A phenylalanine on one of the target's helices stands out in a binding site otherwise rich in charged side chains. The target is a DUF111 family protein from Bacillota, possibly a single domain of it, and the binder is a 92-residue minibinder. All structures here are computed, and every change in binding is a model's prediction rather than a measurement.

Target: MLIQTPTTKKQDRIYKLETNIDDCSGEALGYTMERLFEAGARDVFYHSIYMKKNRPAYQLNVICDETNVEKLEQIIFEETTTIGIRKIKMERSILNRSIQEVKLEYGTVKVKQCELPNGSRYYPEYESVAELSRKYQIPYQQMYQKVLIDCKEMLERNPSR

Starting binder: GRRDYRVTINGLDAEFGDLPNGSPMVKVKVPGESSWTAYANVFKDELYVNLKDMDDDDPDDFFTYVAPFDPASSDAEMLRVVEEAIAAWRAQ

Predicted structure:
Amino acid sequence: MLIQTPTTKKQDRIYKLETNIDDCSGEALGYTMERLFEAGARDVFYHSIYMKKNRPAYQLNVICDETNVEKLEQIIFEETTTIGIRKIKMERSILNRSIQEVKLEYGTVKVKQCELPNGSRYYPEYESVAELSRKYQIPYQQMYQKVLIDCKEMLERNPSR
Amino acid sequence: GRRDYRVTINGLDAEFGDLPNGSPMVKVKVPGESSWTAYANVFKDELYVNLKDMDDDDPDDFFTYVAPFDPASSDAEMLRVVEEAIAAWRAQ
């Protein structure tokens, strides 16, 4: 039996906010990143850089949709010492995909099905496989391979769903 | 902090708190969706509700809903707007 769920629609207007911070500890930056995530950032990360005059710093990166840009900029200005943020509109390519719920003879699993021009690729959900691995006392990797093969076979024999 | 306030209202399991600048916020697990969480916070007389799939690093598993909101409104009114956001997300 197949249960199809709709794919999540993306916003067409995704932005990256970037700023360099040269006077903040990693701990203080970690706090700021958590707050940005809670305030609507889709992703927050940083990496080490060297600024002019070989000064070490961090580049803070925030991915968000256009709706959240103003709010996230205010938080960055309030929580860091930066005086400037670079705002980059992003385009991206992404595969069409869906979450399938597949009822196998030994249990139900969720599988992400990604569409490619010449076929589909399947990614069994971690927690679905882990639950079956614990239930049947089969090592995770062995259960994953079994689930992957069985889900692919079932989904390809019933492609309308 | 202020993030230890939990309540269940209208079947929503909610954790209330504040952002560092004092703006009210709530975190709500989306009913019937084990991996989805709604984060709502107040900004410039609006409530921003951001729904996220916490188990998926897929860049499309995100939804933003914004509504006018009086910052002096009750916690129950905040949750009502979160319910509106969840309904809008399910309808898309």

That phenylalanine is target F37, which the binder meets with Y39, K52 and M54. Nearby, the binder's loop from D55 to D60 faces target R42, R92, I94 and R97. Each step mutates the reference, meaning the best design so far.

### Step 1: positions 41 and 58

N41->S with D58->F is predicted to bind more tightly. On strand 4, serine keeps the hydrogen bond to target K71 but loses the one to the target E38 backbone. In the loop, F58 gives up a salt bridge with target R97 to pack on I94. Covering that hydrophobic side chain may be the gain, though neither mutation is tested alone. Both carry forward.

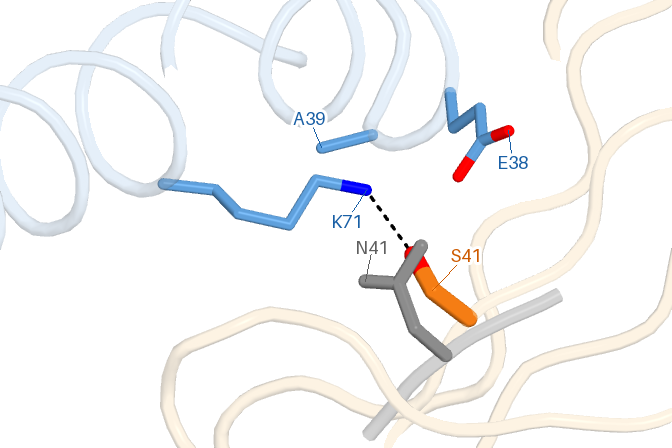
N41->S beside target E38, A39 and K71, with the old side chain gray, the new one orange and target residues blue. Dashes in these pictures mark polar contacts in a single prediction; only those that persist from model to model count as bonds in the text.

### Step 2: positions 56 and 62

Predicted binding weakens with D56->F and F62->L. Loop residue 56 trades a salt bridge with target R97 for packing on K112 and Y123. On strand 6, the smaller L62 keeps target R42 but loses D65, as does binder T64. Either change could be responsible, and both are dropped.

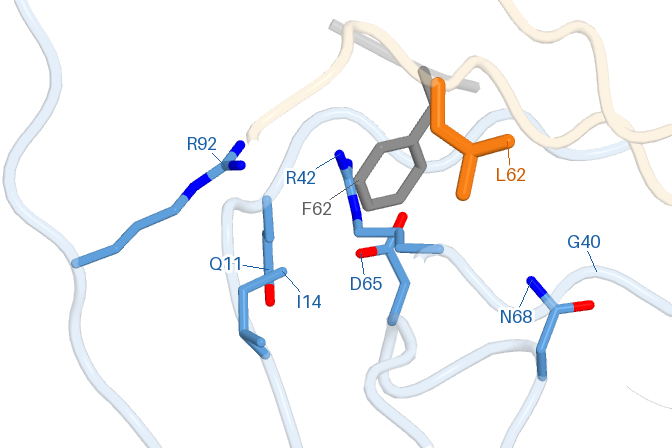
F62->L near target G40, R42 and D65.

### Step 3: positions 59 and 60

P59->G plus D60->A gives tighter predicted binding and becomes the reference. Glycine gives up most of proline's contact with target R42. A60 loses the salt bridge with target R92, still packs on I94, and gains a backbone hydrogen bond to R97. Perhaps a slimmer, more flexible loop settles better among these arginines.

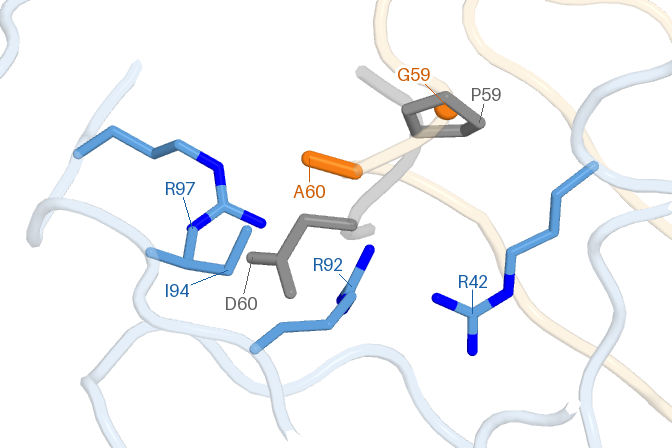
P59->G and D60->A among target R42, R92, I94 and R97.

### Step 4: positions 41 and 62

S41->A with F62->Y leaves predicted binding about the same. Alanine cannot hydrogen bond to target K71, and tyrosine keeps target R42 while losing D65. Unless the two effects cancel, neither lost contact seems worth much. The reference stays.

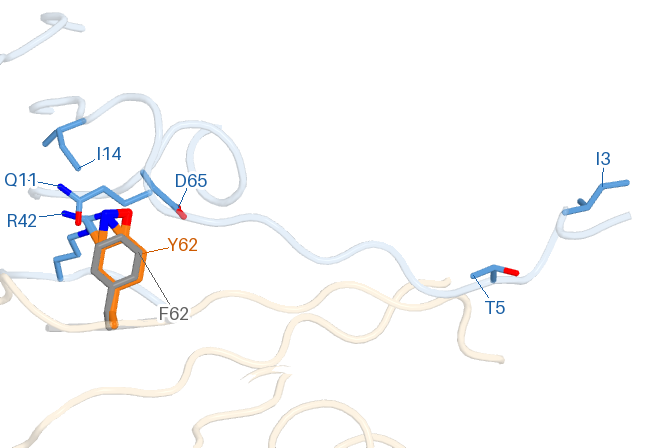
F62->Y beside target R42 and D65.

### Step 5: position 17

G17->K makes no real difference to predicted binding and is not kept. Glycine on strand 2 has no steady target contact, whereas lysine forms a salt bridge with target E38. An exposed charge pair may barely repay the cost of shedding water and immobilizing a long side chain.

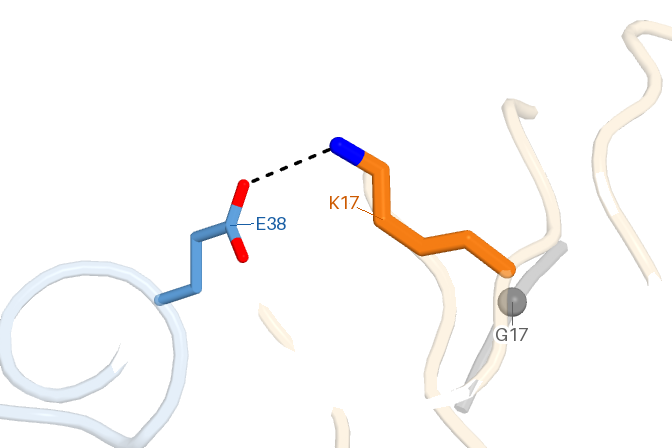
G17->K beside target E38.

### Step 6: positions 17, 19, 27 and 62

Together, G17->K, L19->E, K27->R and F62->M are predicted to bind more tightly, and all four carry forward. K17 now pairs with both target E34 and E38. E19 replaces leucine's packing on target A39 with a salt bridge to R35, while R27 on strand 3 only grazes target E38. M62 packs on target G40 and R42 rather than R42 and D65, and binder A60 gains a backbone hydrogen bond to R42.

Matching several charges along this helix plausibly helps. Since K17 alone was neutral, the gain probably needs at least one of the other mutations.

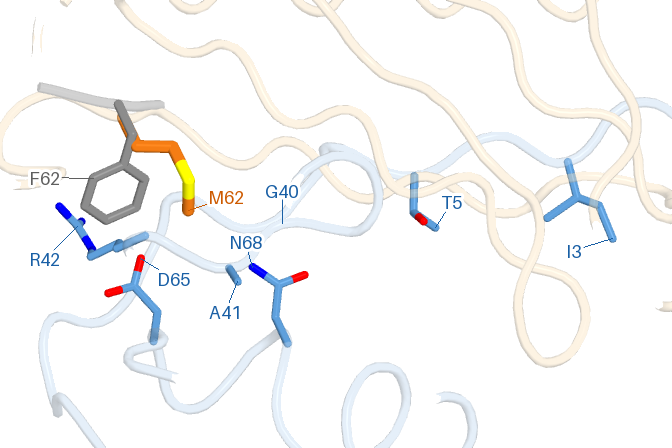
F62->M near target G40, R42 and D65.

### Step 7: position 41

S41->N, which restores the starting residue, tightens predicted binding and is kept. By now serine hardly reaches target K71, while the larger asparagine packs on target A39, the residue binder L19 used to cover. It may fill space opened in step 6. This also hints that F58 drove step 1, though the surroundings have since changed.

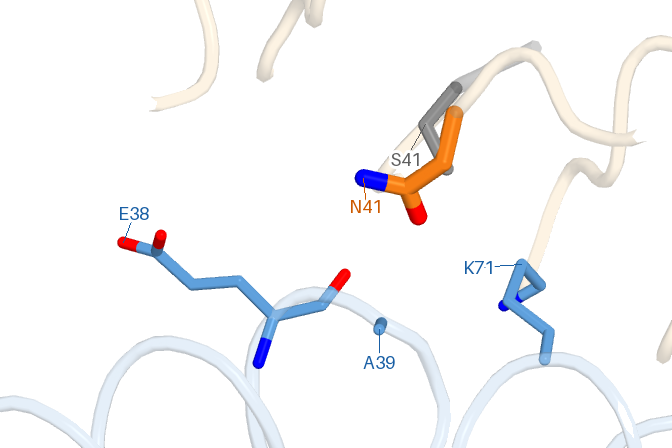
S41->N beside target E38, A39 and K71.

### Step 8: positions 17, 53, 58 and 84

The combination of K17->G, D53->N, F58->T and E84->A is predicted to bind more weakly and is discarded. Position 17 loses its salt bridge with target E38, and position 53 on strand 5 loses one with target K112. Threonine cannot reproduce the ring's packing on target R92 and I94. Helix position 84 has no steady target contact either way, so the other three are the likelier causes.

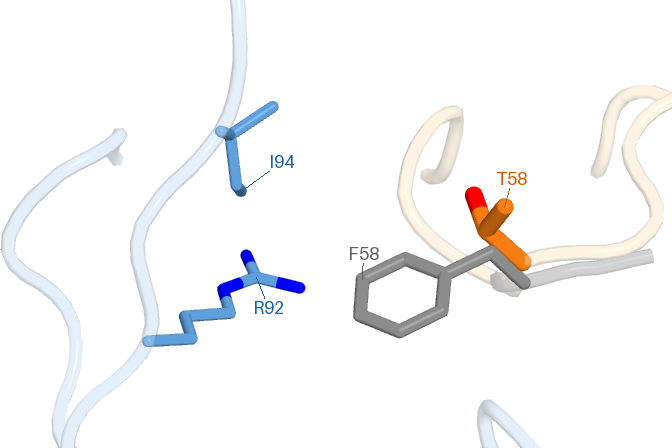
F58->T beside target R92 and I94.

### Step 9: positions 39 and 55

With Y39->K and D55->N, predicted binding is far weaker, so the reference stands. Lysine on strand 4 gains a salt bridge with target E38 but abandons F37. Binder K17 loses its own bridge to E38, and binder K52 loses its grip on F37. In the loop, N55 gives up both packing and a hydrogen bond to the backbone of target Y126. The tyrosine may organize the patch around target F37, but position 55 could share the blame.

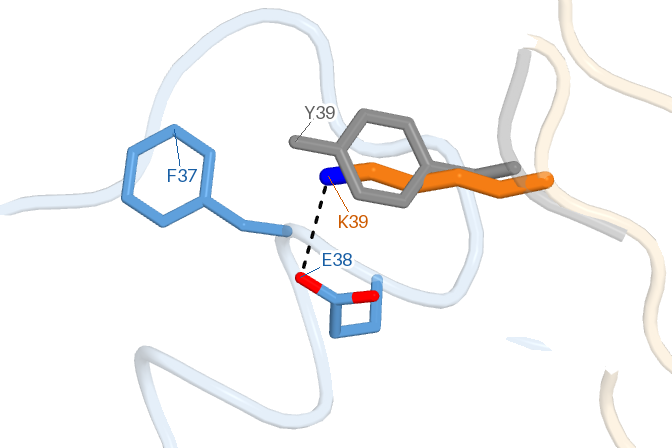
Y39->K beside target F37 and E38.

### Step 10: positions 44 and 56

K44->Q with D56->S is predicted to bind more weakly and is not adopted. Loop residue 44 exchanges packing and a salt bridge with target E70 for a hydrogen bond. Position 56 only brushes target K112 before and after, which points toward the lost lysine, although binder F58 and G59 also let go of target R92.

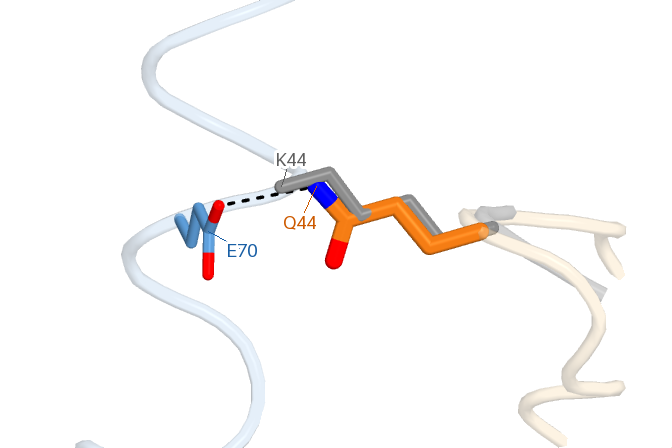
K44->Q beside target E70.

### Step 11: positions 39, 43, 48 and 62

Y39->D, F43->L, Y48->H and M62->N are predicted to bind far more weakly, and the model cannot place this binder with confidence. In the reference, Y39 covers target F37 and E38, F43 and Y48 lie along the target helix carrying K71, and M62 covers target G40 and R42. Shrinking all four, three of them to polar residues, probably removes too much packing, but there are no reliable new contacts to examine. None is kept.

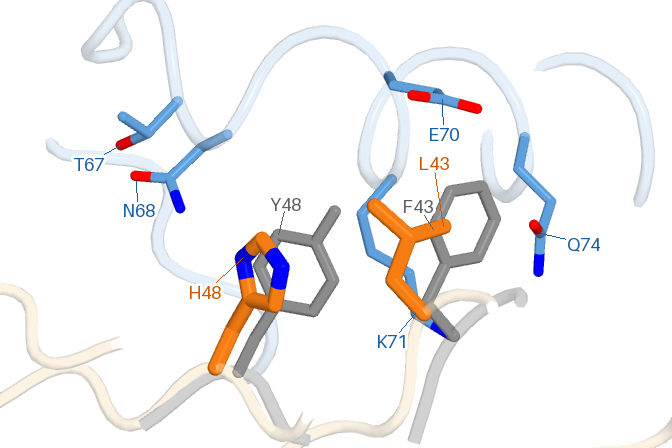
F43->L and Y48->H near target T67, E70, K71 and Q74.

### Step 12: positions 20, 43, 55 and 60

Predicted binding falls sharply with P20->A, F43->M, D55->L and A60->S, and the set is dropped. In its loop, A20 retains little of proline's packing on target Y31 and R35, and L55 loses target Y126 entirely. M43 touches the same target residues as phenylalanine, while S60 keeps alanine's contacts and adds a backbone hydrogen bond to target R97. Positions 20 and 55 are therefore the main suspects.

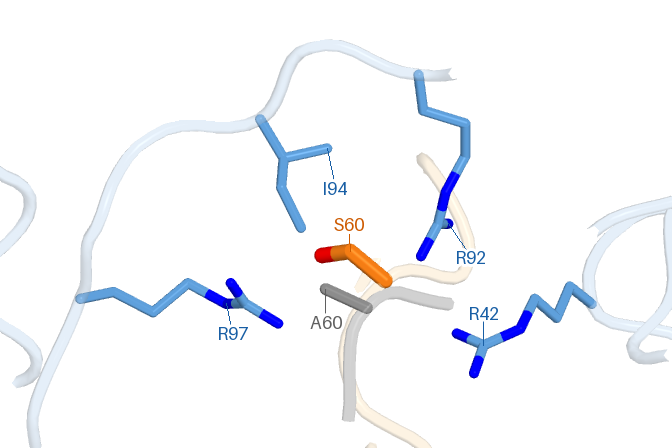
A60->S among target R42, R92, I94 and R97.

### Step 13: position 43

F43->L alone is predicted to bind about as well as the reference, which stays. On strand 4, leucine still packs on target E70 and K71, losing Q74, while several other contacts rearrange. The aromatic ring appears dispensable, so this mutation alone is unlikely to explain step 11.

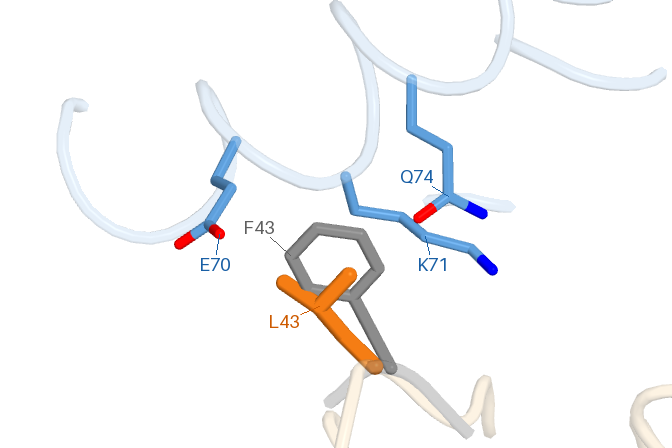
F43->L beside target E70, K71 and Q74.

### Step 14: positions 17 and 60

K17->D with A60->D weakens predicted binding and is not kept. D17 loses the salt bridge with target E38 and puts a negative charge near an acidic patch. D60 regains its bridge to target R92, but binder F58 loses R92 and I94, and binder G59 loses its backbone bond to R92. As step 3 also suggests, this salt bridge may come at the expense of the loop's fit.

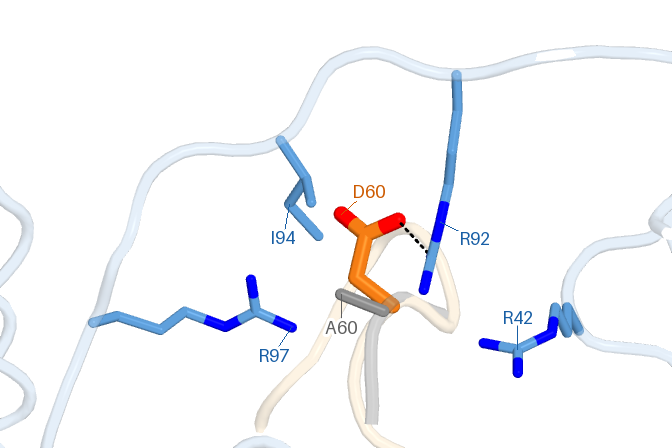
A60->D among target R42, R92, I94 and R97.

### Step 15: position 52

K52->L by itself is predicted to bind far more weakly and is rejected. Lysine on strand 5 hydrogen bonds to the backbone of target F37 and A41 and packs on F37 and G40. Leucine keeps only the F37 packing. The lysine's amino group likely satisfies backbone carbonyls at the end of the target helix, which a hydrocarbon cannot do.

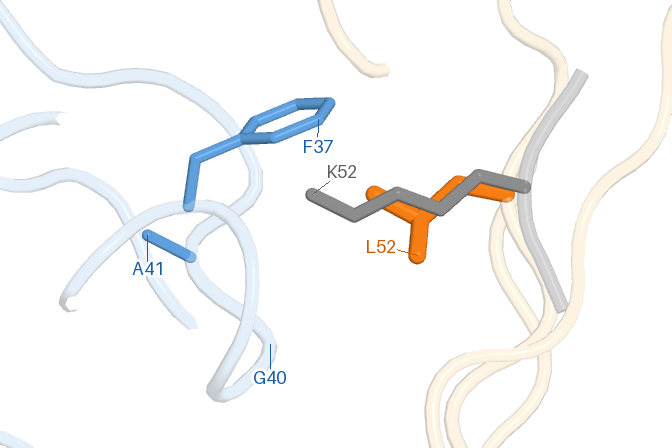
K52->L beside target F37, G40 and A41.

### Step 16: positions 48 and 52

Y48->A with K52->L also gives much weaker predicted binding. On strand 5, alanine loses tyrosine's packing on target T67 and K71. L52 again lacks the hydrogen bonds, and binder Y39 and M54 come away from target F37. Because K52->L is so costly alone, the contribution of Y48 remains unclear.

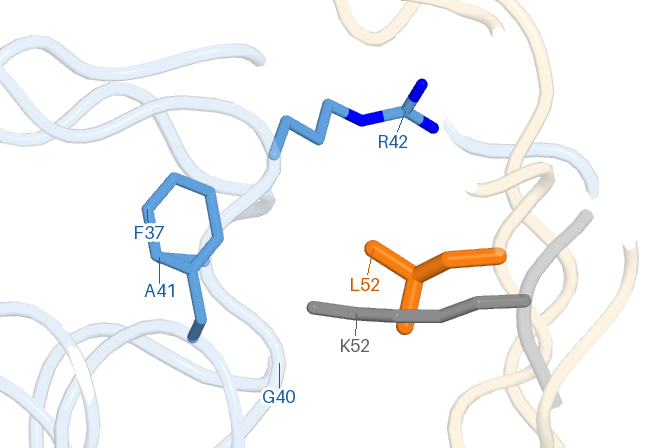
K52->L near target F37, G40, A41 and R42.

### What this target wants

The best design comes from step 7 and carries G17->K, L19->E, K27->R, D58->F, P59->G, D60->A and F62->M. It is predicted to bind far more tightly than the start, with a confidently modelled interface.

Final binder: GRRDYRVTINGLDAEFKDEPNGSPMVRVKVPGESSWTAYANVFKDELYVNLKDMDDDFGADMFTYVAPFDPASSDAEMLRVVEEAIAAWRAQ

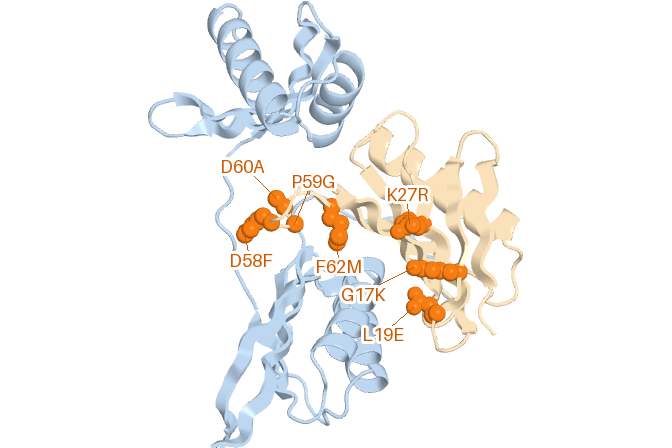
The final complex, with the target pale blue, the binder pale orange and side chains that differ from the start as orange spheres.

The predictions most clearly favor lysine at binder position 52, bonding to the backbone of target F37 and A41. Single mutations also favor asparagine over serine at 41 in the final setting, and allow either phenylalanine or leucine at 43.

With less certainty, since these changed in groups, the predictions favor an aromatic at 39 against target F37, proline at 20 against Y31 and R35, and aspartate at 55 against Y126. They prefer phenylalanine at 58 on target I94, small residues at 59 and 60, and methionine at 62 over target G40 and R42. Binder K17, E19, K44 and D53 complement target E38, R35, E70 and K112, respectively.

The changes to avoid, on these predictions, are a hydrophobic replacement for binder K52, stripping several packing residues at once, and adding salt bridges at the cost of packing on target F37 or I94.